Biochemist: Our starting design is a nanobody against bacterial 2-amino-4-hydroxy-6-hydroxymethyldihydropteridine pyrophosphokinase.

The target: MSTTLHKAIIGVGSNIDPWTHIEKAEQILASEADLRGIAAYAVTKPVGVTDQTDFVNGAYYVVTPLEREQFVAFLKDVENRLGRVRGPQKFGPRTMDLDLVAWDEDVLDKDFYRYDHVRIPVSELIDRYQLKLRKQKMNHIEEEEHGSAKRFTESD

The nanobody: QVQLVESGGGMVQPGGSLRLSCAASGFTVSSYSMSWVRRAPGKGPEWVSTINFIRGITSYADSVKGRFTISRDNAKNTLYLQMNSLKPEDTALYYCTALIFDPGSSPGDVKEYWGQGTQVTVSS

Folding the sequences together gives this model.
């Protein structure tokens, strides 16, 4: 066996029959990939729209011999199979989001730094499995300012 | 230039069979995951079946499992959907789709391509 294994952390979100679609997603990942861990799920209140349903959020840890682009294609296939078909004209219902948050030692989804519903479950998996991430200096790259520049720079 | 062209639709009585074809150009069908999606009158799109690029694993929606078979012919660069024991609820516009990644642009970019669809009508 000459295949390099990669470590993937996947952010999970659902607000249409979330527990049904989550159960199906877990079954697919366990049978078609190497699902190593599931973070605790949490209910997240919708923002800005009063009649939207609650989101359920979580994260998965998967080990895979696939290259990153192949793994992203696999995740999109799983989303489509769970009824999130992105038609040529208009999106269908959003039954399940599976977003690649981290790949090997790199964080790919900056929502990890912005939102508790991404950070908390992903950090749980990082801590539980002692995953190593590249150290990043996250002060004032895009979201903050220094005295003269004010808004966003990599340094103060 | 990626193109997907469906054919083989038509009218059929309940219990009948049809075979849909999707001729692909601009990519090799065995290199990417390919799917059939259908849209019934007044409804949103519904995933039907996928054959993936990973060893050709096939999957089916519960509503068609045991009746439909997805396959591909690499020599003709064509995807198929064999539909048996057709029911009125299978009436829909059937689309062929492909998930194609472009390793030369942005990491993790996966684009979904759709054909124009072929109509299947199951009625007495």
């Amino acid at each position: 066996m000459s295949t390099t294994l990669h470590k993937a952390i996947i952010g999970v979100g659902s607000n249409i029959d979330p527990w049904t679609h989550i159960e199906k997603a877990e079954q697919i990942l366990a049978s078609e990939a190497d699902l190593r861990g599931i973070a605790a799920y949490a209910v997240t209140k919708p923002v800005g729209v009063t009649d939207q349903t609650d989101f359920v959020n979580g994260a998965y840890y998967v080990v895979t011999p696939l290259e990153r682009e192949q793994f992203v294609a696999f995740l999109k296939d799983v989303e489509n199979r769970l009824g999130r078909v992105r038609g040529p004209q208009k999106f269908g219902p959003r039954t399940m989001d599976l977003d690649l948050v981290a790949w090997d030692e790199d964080v790919l989804d900056k929502d990890f730094y912005r939102y508790d519903h991404v950070r908390i479950p992903v950090s749980e998996l990082i801590d539980r499995y002692q995953l190593k991430l590249r150290k990043q200096k996250m002060n004032h790259i895009e979201e903050e300012e220094h005295g003269s520049a004010k808004r966003f720079t990599e340094s103060d | 230039q990626v193109q997907l062209v469906e054919s083989g639709g038509g009218m059929v009585q309940p219990g009948g069979s049809l075979r849909l074809s999707c001729a692909a150009s601009g990519f090799t069908v065995s290199s990417y995951s390919m799917s059939w999606v259908r849209r019934a009158p007044g409804k949103g799109p519904e995933w039907v079946s996928t054959i993936n690029f990973i060893r050709g694993i096939t999957s089916y929606a519960d509503s068609v499992k045991g009746r439909f078979t997805i396959s591909r012919d690499n020599a003709k660069n064509t995807l198929y959907l064999q539909m048996n024991s057709l029911k009125p609820e299978d009436t829909a516009l059937y689309y062929c789709t492909a998930l194609i990644f472009d390793p030369g642009s942005s990491p993790g970019d996966v684009k979904e391509y759709w054909g124009q669809g072929t109509q299947v009508t199951v009625s007495s």

Numbering runs sequentially along each chain, with no antibody scheme. How does the nanobody sit?

Structural biologist: All the structures and outcomes here are computed predictions, untested by experiment. In CDR2, Phe53 and Ile54 rest on target Gln70 and Leu66, while Thr50 and Ser59 hydrogen-bond to target Asp77 and Arg81. CDR3 lays Leu99, Phe101 and Val110 along the helix carrying target Ala73 and Lys76, and its Glu112 hydrogen-bonds to target Asn80. Framework Pro45 and Trp47 also make contact.

Biochemist: What do the nanobody mutations Phe53Gln and Glu112Ser do?

Structural biologist: The variant is predicted to bind far worse than the start. It gives up the ring against target Gln70 and the carboxylate reaching target Asn80. Either loss could matter, but no reliable pose emerges to show new contacts.

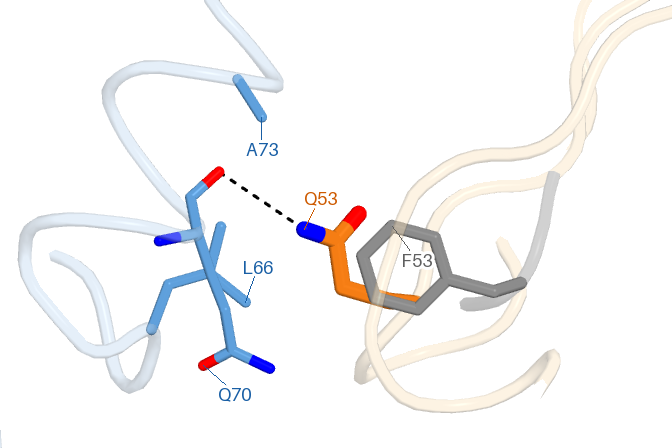
Phe53Gln is shown near target Leu66, Gln70 and Ala73, with the old side chain gray, the new one orange and target residues blue. Dashes in these pictures mark polar contacts in a single prediction; a bond that most other predictions lack is treated as absent in the text.

Biochemist: And Leu99Thr with Gly108Lys?

Structural biologist: Predicted binding is far worse, with no dependable placement. Binder Leu99 lies against target Lys76 and Asp77, and threonine offers less nonpolar surface. Lysine also adds bulk and positive charge where glycine only grazes target Val72.

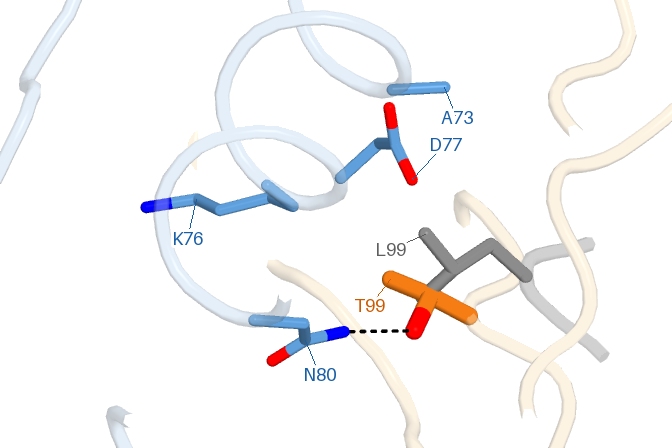
Leu99Thr is shown with target Ala73, Lys76, Asp77 and Asn80.

Biochemist: What about Leu99Ile with Gly108Asp?

Structural biologist: This one is predicted to bind better and becomes the best design so far. Ile99 keeps leucine's contacts and adds target Ala73, so its branching may fit the helix more closely. Binder Asp108 has no consistent partner here, though I can't separate the two contributions.

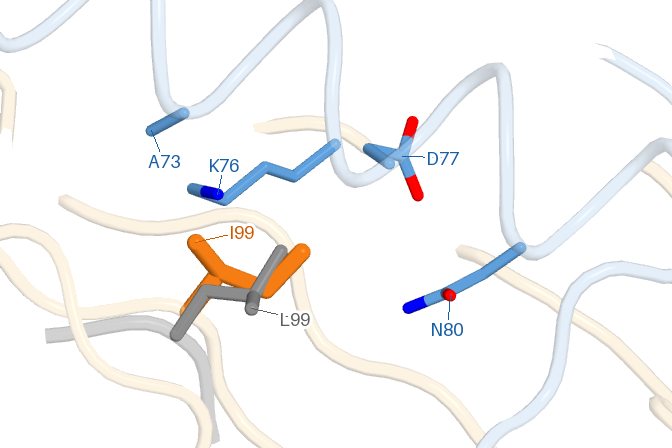
Leu99Ile is shown with target Ala73, Lys76, Asp77 and Asn80.

Biochemist: On that design, how do Ile54Val, Arg55Gly and Ile99Leu fare?

Structural biologist: The result is predicted to bind worse. The smaller Val54 keeps target Leu66 but loses Phe74. Gly55 gives up arginine's hydrogen bond to the backbone of target Ser31, and Leu99 loses target Ala73. Each loss may contribute.

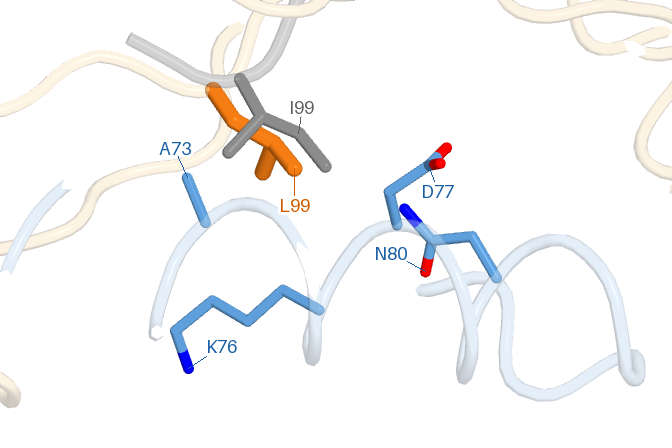
Ile99Leu appears beside target Ala73, Lys76, Asp77 and Asn80.

Biochemist: The next trial combines Ser33Ala, Thr50Glu and Phe53Pro.

Structural biologist: It is predicted to bind better, and all three carry forward. Binder Ala33 stays against target Asp77. Glu50 turns threonine's simple contact with target Arg81 into a salt bridge, despite lying near the like charge of target Asp77. Pro53 keeps target Leu66 and trades Gln70 for Phe74, a nonpolar setting that plausibly suits its compact ring.

The pose also shifts: binder Ser31 and Tyr32 reach target Gln70, while framework contacts with target Val85 and Arg81 disappear. No single mutation can take the credit.

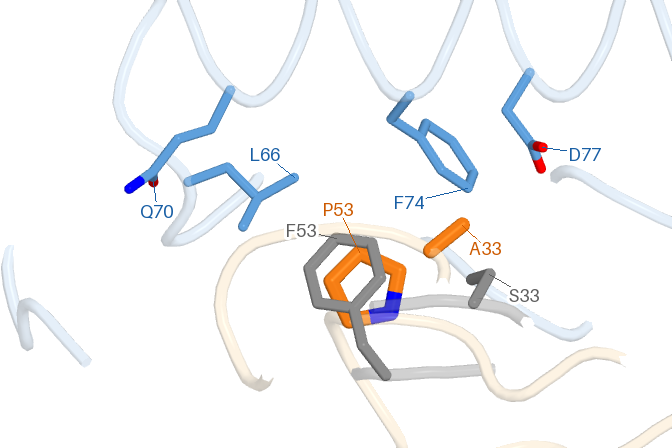
Phe53Pro and Ser33Ala are shown with target Leu66, Gln70, Phe74 and Asp77.

Biochemist: What happens with Asn52Glu and Asp108Tyr?

Structural biologist: That variant is predicted to bind far worse, and its position is uncertain. Binder Asn52 touches target Glu32 and hydrogen-bonds to its backbone, so a glutamate there may be repelled. Tyrosine could also crowd a spot where aspartate only brushes target Val72 and Lys76.

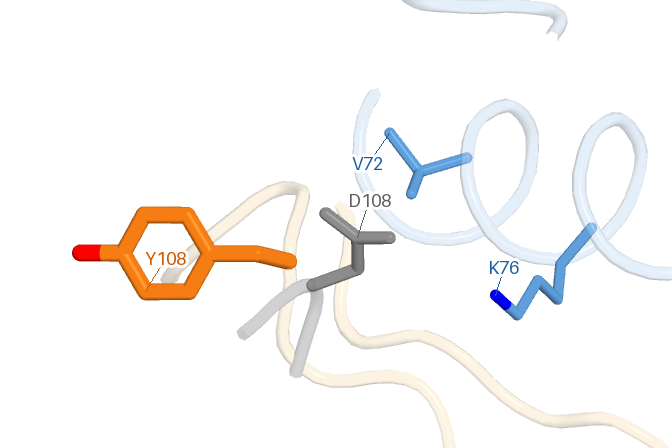
Asp108Tyr is shown near target Val72 and Lys76, with the variant laid onto the earlier design's pose.

Biochemist: And Ser35Val, Asn52Asp and Phe101Leu?

Structural biologist: Far worse binding is predicted, without a trustworthy pose. Aspartate would again bring negative charge toward target Glu32. However, the nanobody also loses its ring against target Glu69 and a serine lightly touching target Lys90, so the cause stays open.

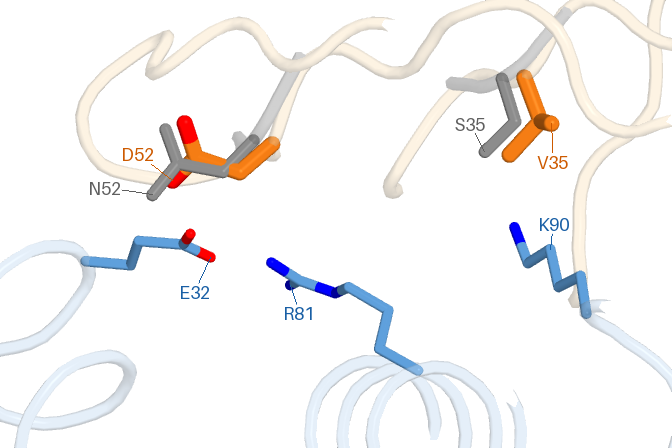
Asn52Asp and Ser35Val appear with target Glu32, Arg81 and Lys90.

Biochemist: How about Thr97Gln with Phe101Asn?

Structural biologist: It is predicted to bind far worse. Gln97 loses threonine's hydrogen bond to target Lys90. Asn101 still meets target Glu69, but has less surface to offer than a ring. Elsewhere, binder Pro53 leaves target Phe74, and a hydrogen bond gained between binder Glu112 and target Asn80 apparently doesn't compensate.

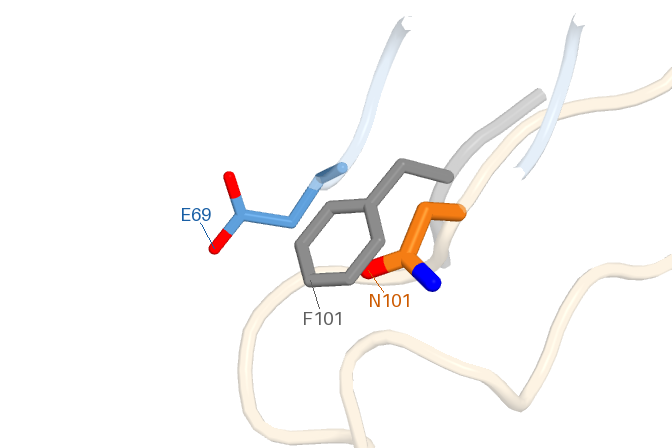
Phe101Asn is shown beside target Glu69.

Biochemist: What does Asn52Ser do alone?

Structural biologist: With serine the nanobody is predicted to bind better, making this the best design so far. Ser52 still touches target Glu32, though the backbone hydrogen bond goes. Binder Arg55 now settles against target Glu32 and Ala33, and binder Glu50 against target Arg81, while binder Ile54 loses target Ala33. The smaller side chain may let its neighbors fit more closely, outweighing the lost bond.

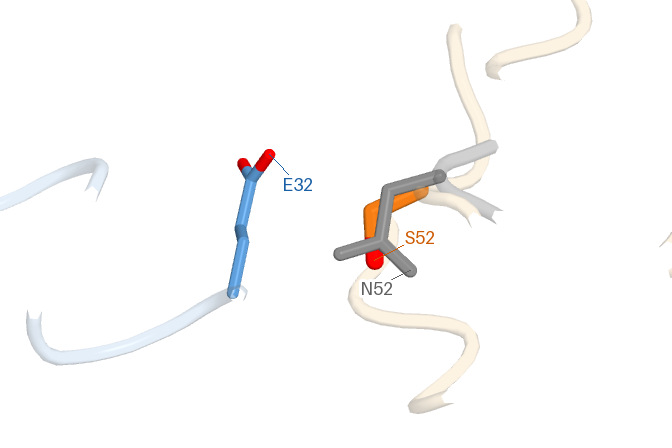
Asn52Ser is shown beside target Glu32.

Biochemist: From there, what about Pro53Glu and Ile99Leu?

Structural biologist: Binding is expected to be far worse, and no clear pose forms. Glutamate would put a charge where proline meets the nonpolar target Leu66 and Phe74, probably a costly exchange. Leucine also reshapes the side chain facing target Lys76 and Asp77.

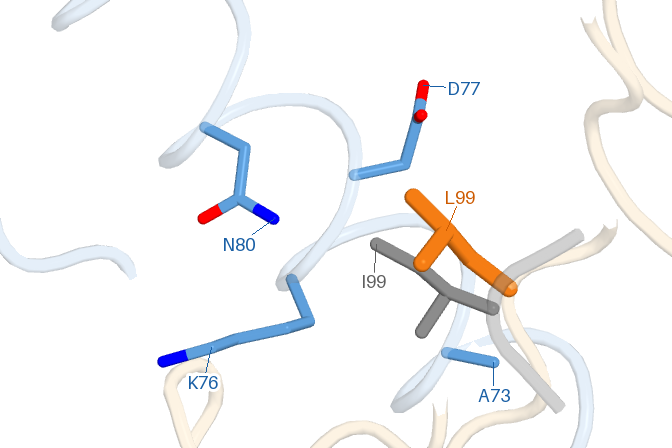
Ile99Leu is shown with target Ala73, Lys76, Asp77 and Asn80, the variant overlaid on the earlier design's pose.

Biochemist: Next come Tyr32Met, Ala33Ser and Ile57Leu.

Structural biologist: That combination is predicted to bind far worse. It removes the tyrosine ring from target Gln70 and Ala73, adds a hydroxyl by target Asp77, and changes the branching against target Glu32. Without a credible pose, I can't tell which matters most.

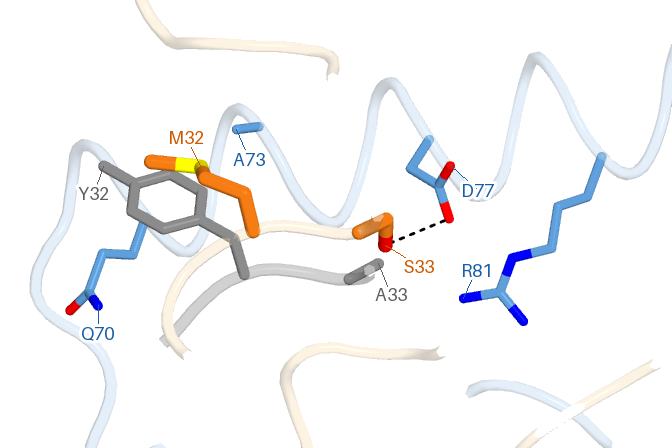
Tyr32Met and Ala33Ser appear with target Gln70, Ala73, Asp77 and Arg81.

Biochemist: And Ala33His, Arg55Trp and Val110Tyr?

Structural biologist: The prediction is far worse binding, with no settled arrangement. Binder Arg55 hydrogen-bonds to the backbone of target Ala30, Ser31 and Ala33, a pattern tryptophan is unlikely to reproduce. The other mutations may overfill the spaces where alanine meets target Asp77 and valine meets target Ala73 and Lys76.

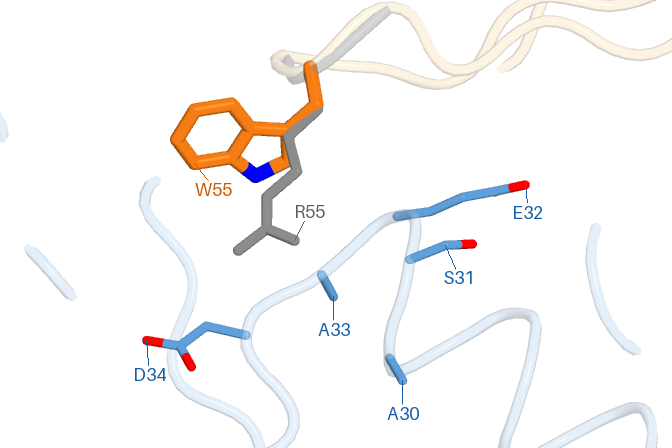
Arg55Trp is shown with target Ala30 through Asp34, the variant placed on the earlier design's pose.

Biochemist: What comes of Glu50Gln with Ile57His?

Structural biologist: This variant is predicted to bind worse. Gln50 hydrogen-bonds to target Asp77 and Arg81, removing the like-charge pairing but also the salt bridge. His57 remains on target Glu32, while binder Arg55 stops resting against that residue. The salt bridge may be worth the nearby repulsion, though histidine could also be responsible.

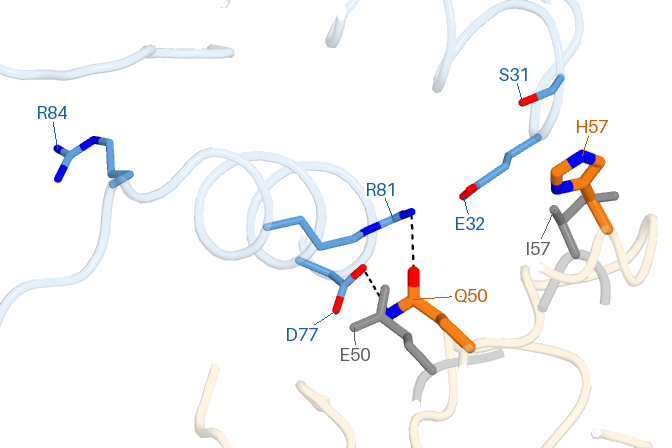
Glu50Gln and Ile57His are shown with target Ser31, Glu32, Asp77, Arg81 and Arg84.

Biochemist: How do Tyr32Leu and Ile57Glu fare?

Structural biologist: Together they make predicted binding far worse. Leu32 loses tyrosine's hold on target Gln70 and Ala73, and Glu57 leaves target Glu32, perhaps through repulsion. Neither finds a lasting partner in the shifted pose, and binder Val110 loses target Ala73.

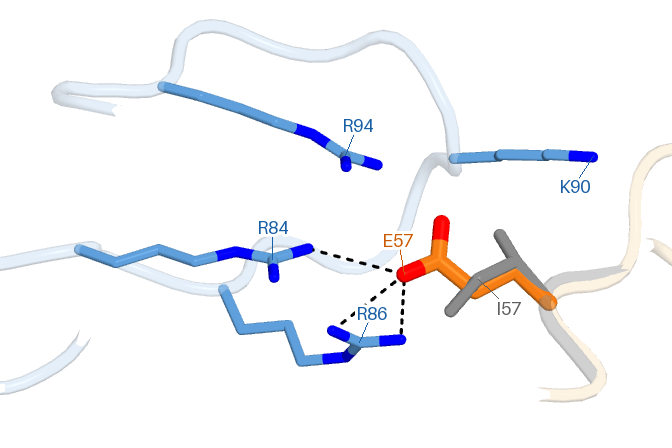
Ile57Glu is shown with target Arg84, Arg86, Lys90 and Arg94, the old binder laid onto the new pose.

Biochemist: And Ile57Tyr with Phe101Asn?

Structural biologist: That design is predicted to bind worse. Tyr57 reaches target Ser31 as well as Glu32, and Asn101 keeps target Glu69. But binder Arg55 no longer nestles against target Glu32 and Ala33, and binder Asp108 loses the salt bridge it makes with target Lys76 in the best design so far. Those losses may outweigh the added contact.

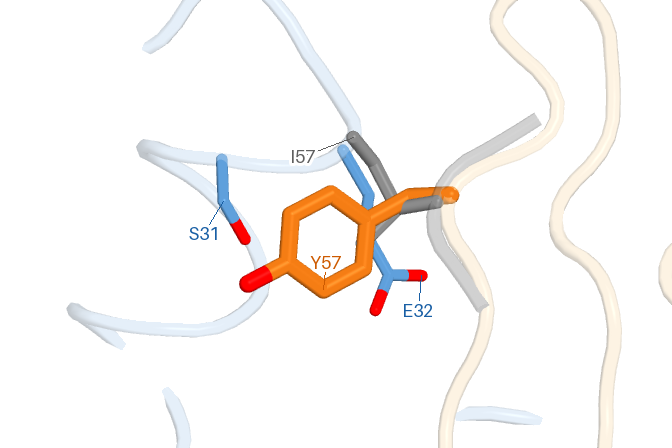
Ile57Tyr appears beside target Ser31 and Glu32.

Biochemist: What about Arg55Lys with Ile99Phe?

Structural biologist: It is predicted to bind about as well, so neither mutation is kept. Lys55 retains backbone hydrogen bonds to target Ser31 and Ala33 but misses Ala30. Phe99 adds target Asn80 to Lys76 and Asp77, while binder Glu50 comes near the like charge of target Glu32. Both mutations may be tolerated, or their effects may cancel.

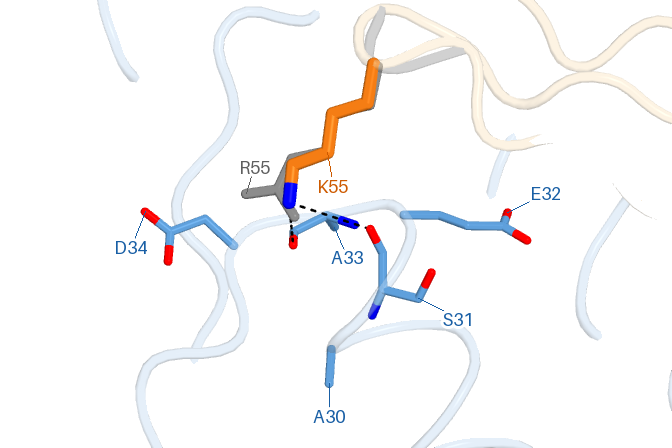
Arg55Lys is shown with target Ala30 through Asp34.

Biochemist: Which design comes out best overall?

Structural biologist: The one from the Asn52Ser trial, which also carries Ser33Ala, Thr50Glu, Phe53Pro, Leu99Ile and Gly108Asp. It is predicted to bind far better than the start, with a confidently modelled interface.

Its sequence: QVQLVESGGGMVQPGGSLRLSCAASGFTVSSYAMSWVRRAPGKGPEWVSEISPIRGITSYADSVKGRFTISRDNAKNTLYLQMNSLKPEDTALYYCTAIIFDPGSSPDDVKEYWGQGTQVTVSS

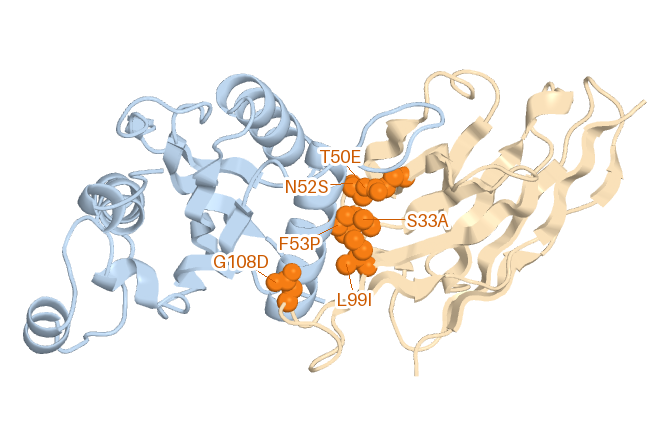
The final complex shows the target in pale blue and the binder in pale orange, with side chains that differ from the start as orange spheres.

Biochemist: So what does this target want from a binder?

Structural biologist: In CDR2, the predictions favor nonpolar Pro53 and Ile54 on the patch around target Leu66, and acidic Glu50 opposite target Arg81. They favor small, neutral Ser52 and branched Ile57 beside target Glu32, with a long hydrogen-bond donor such as Arg55 reaching the nearby target backbone.

Along the target helix from Glu69 to Asp77, they favor the binder's aromatic Tyr32 and Phe101, small Ala33, and hydrophobic Ile99 and Val110, with Asp108 pairing with target Lys76.

They argue against acids at binder positions 52, 53 and 57, removing the rings at 32 and 101, and bulk at 33, 108 and 110. Only Asn52Ser appears in isolation, so the other preferences are inferred from combined mutations and modelled contacts.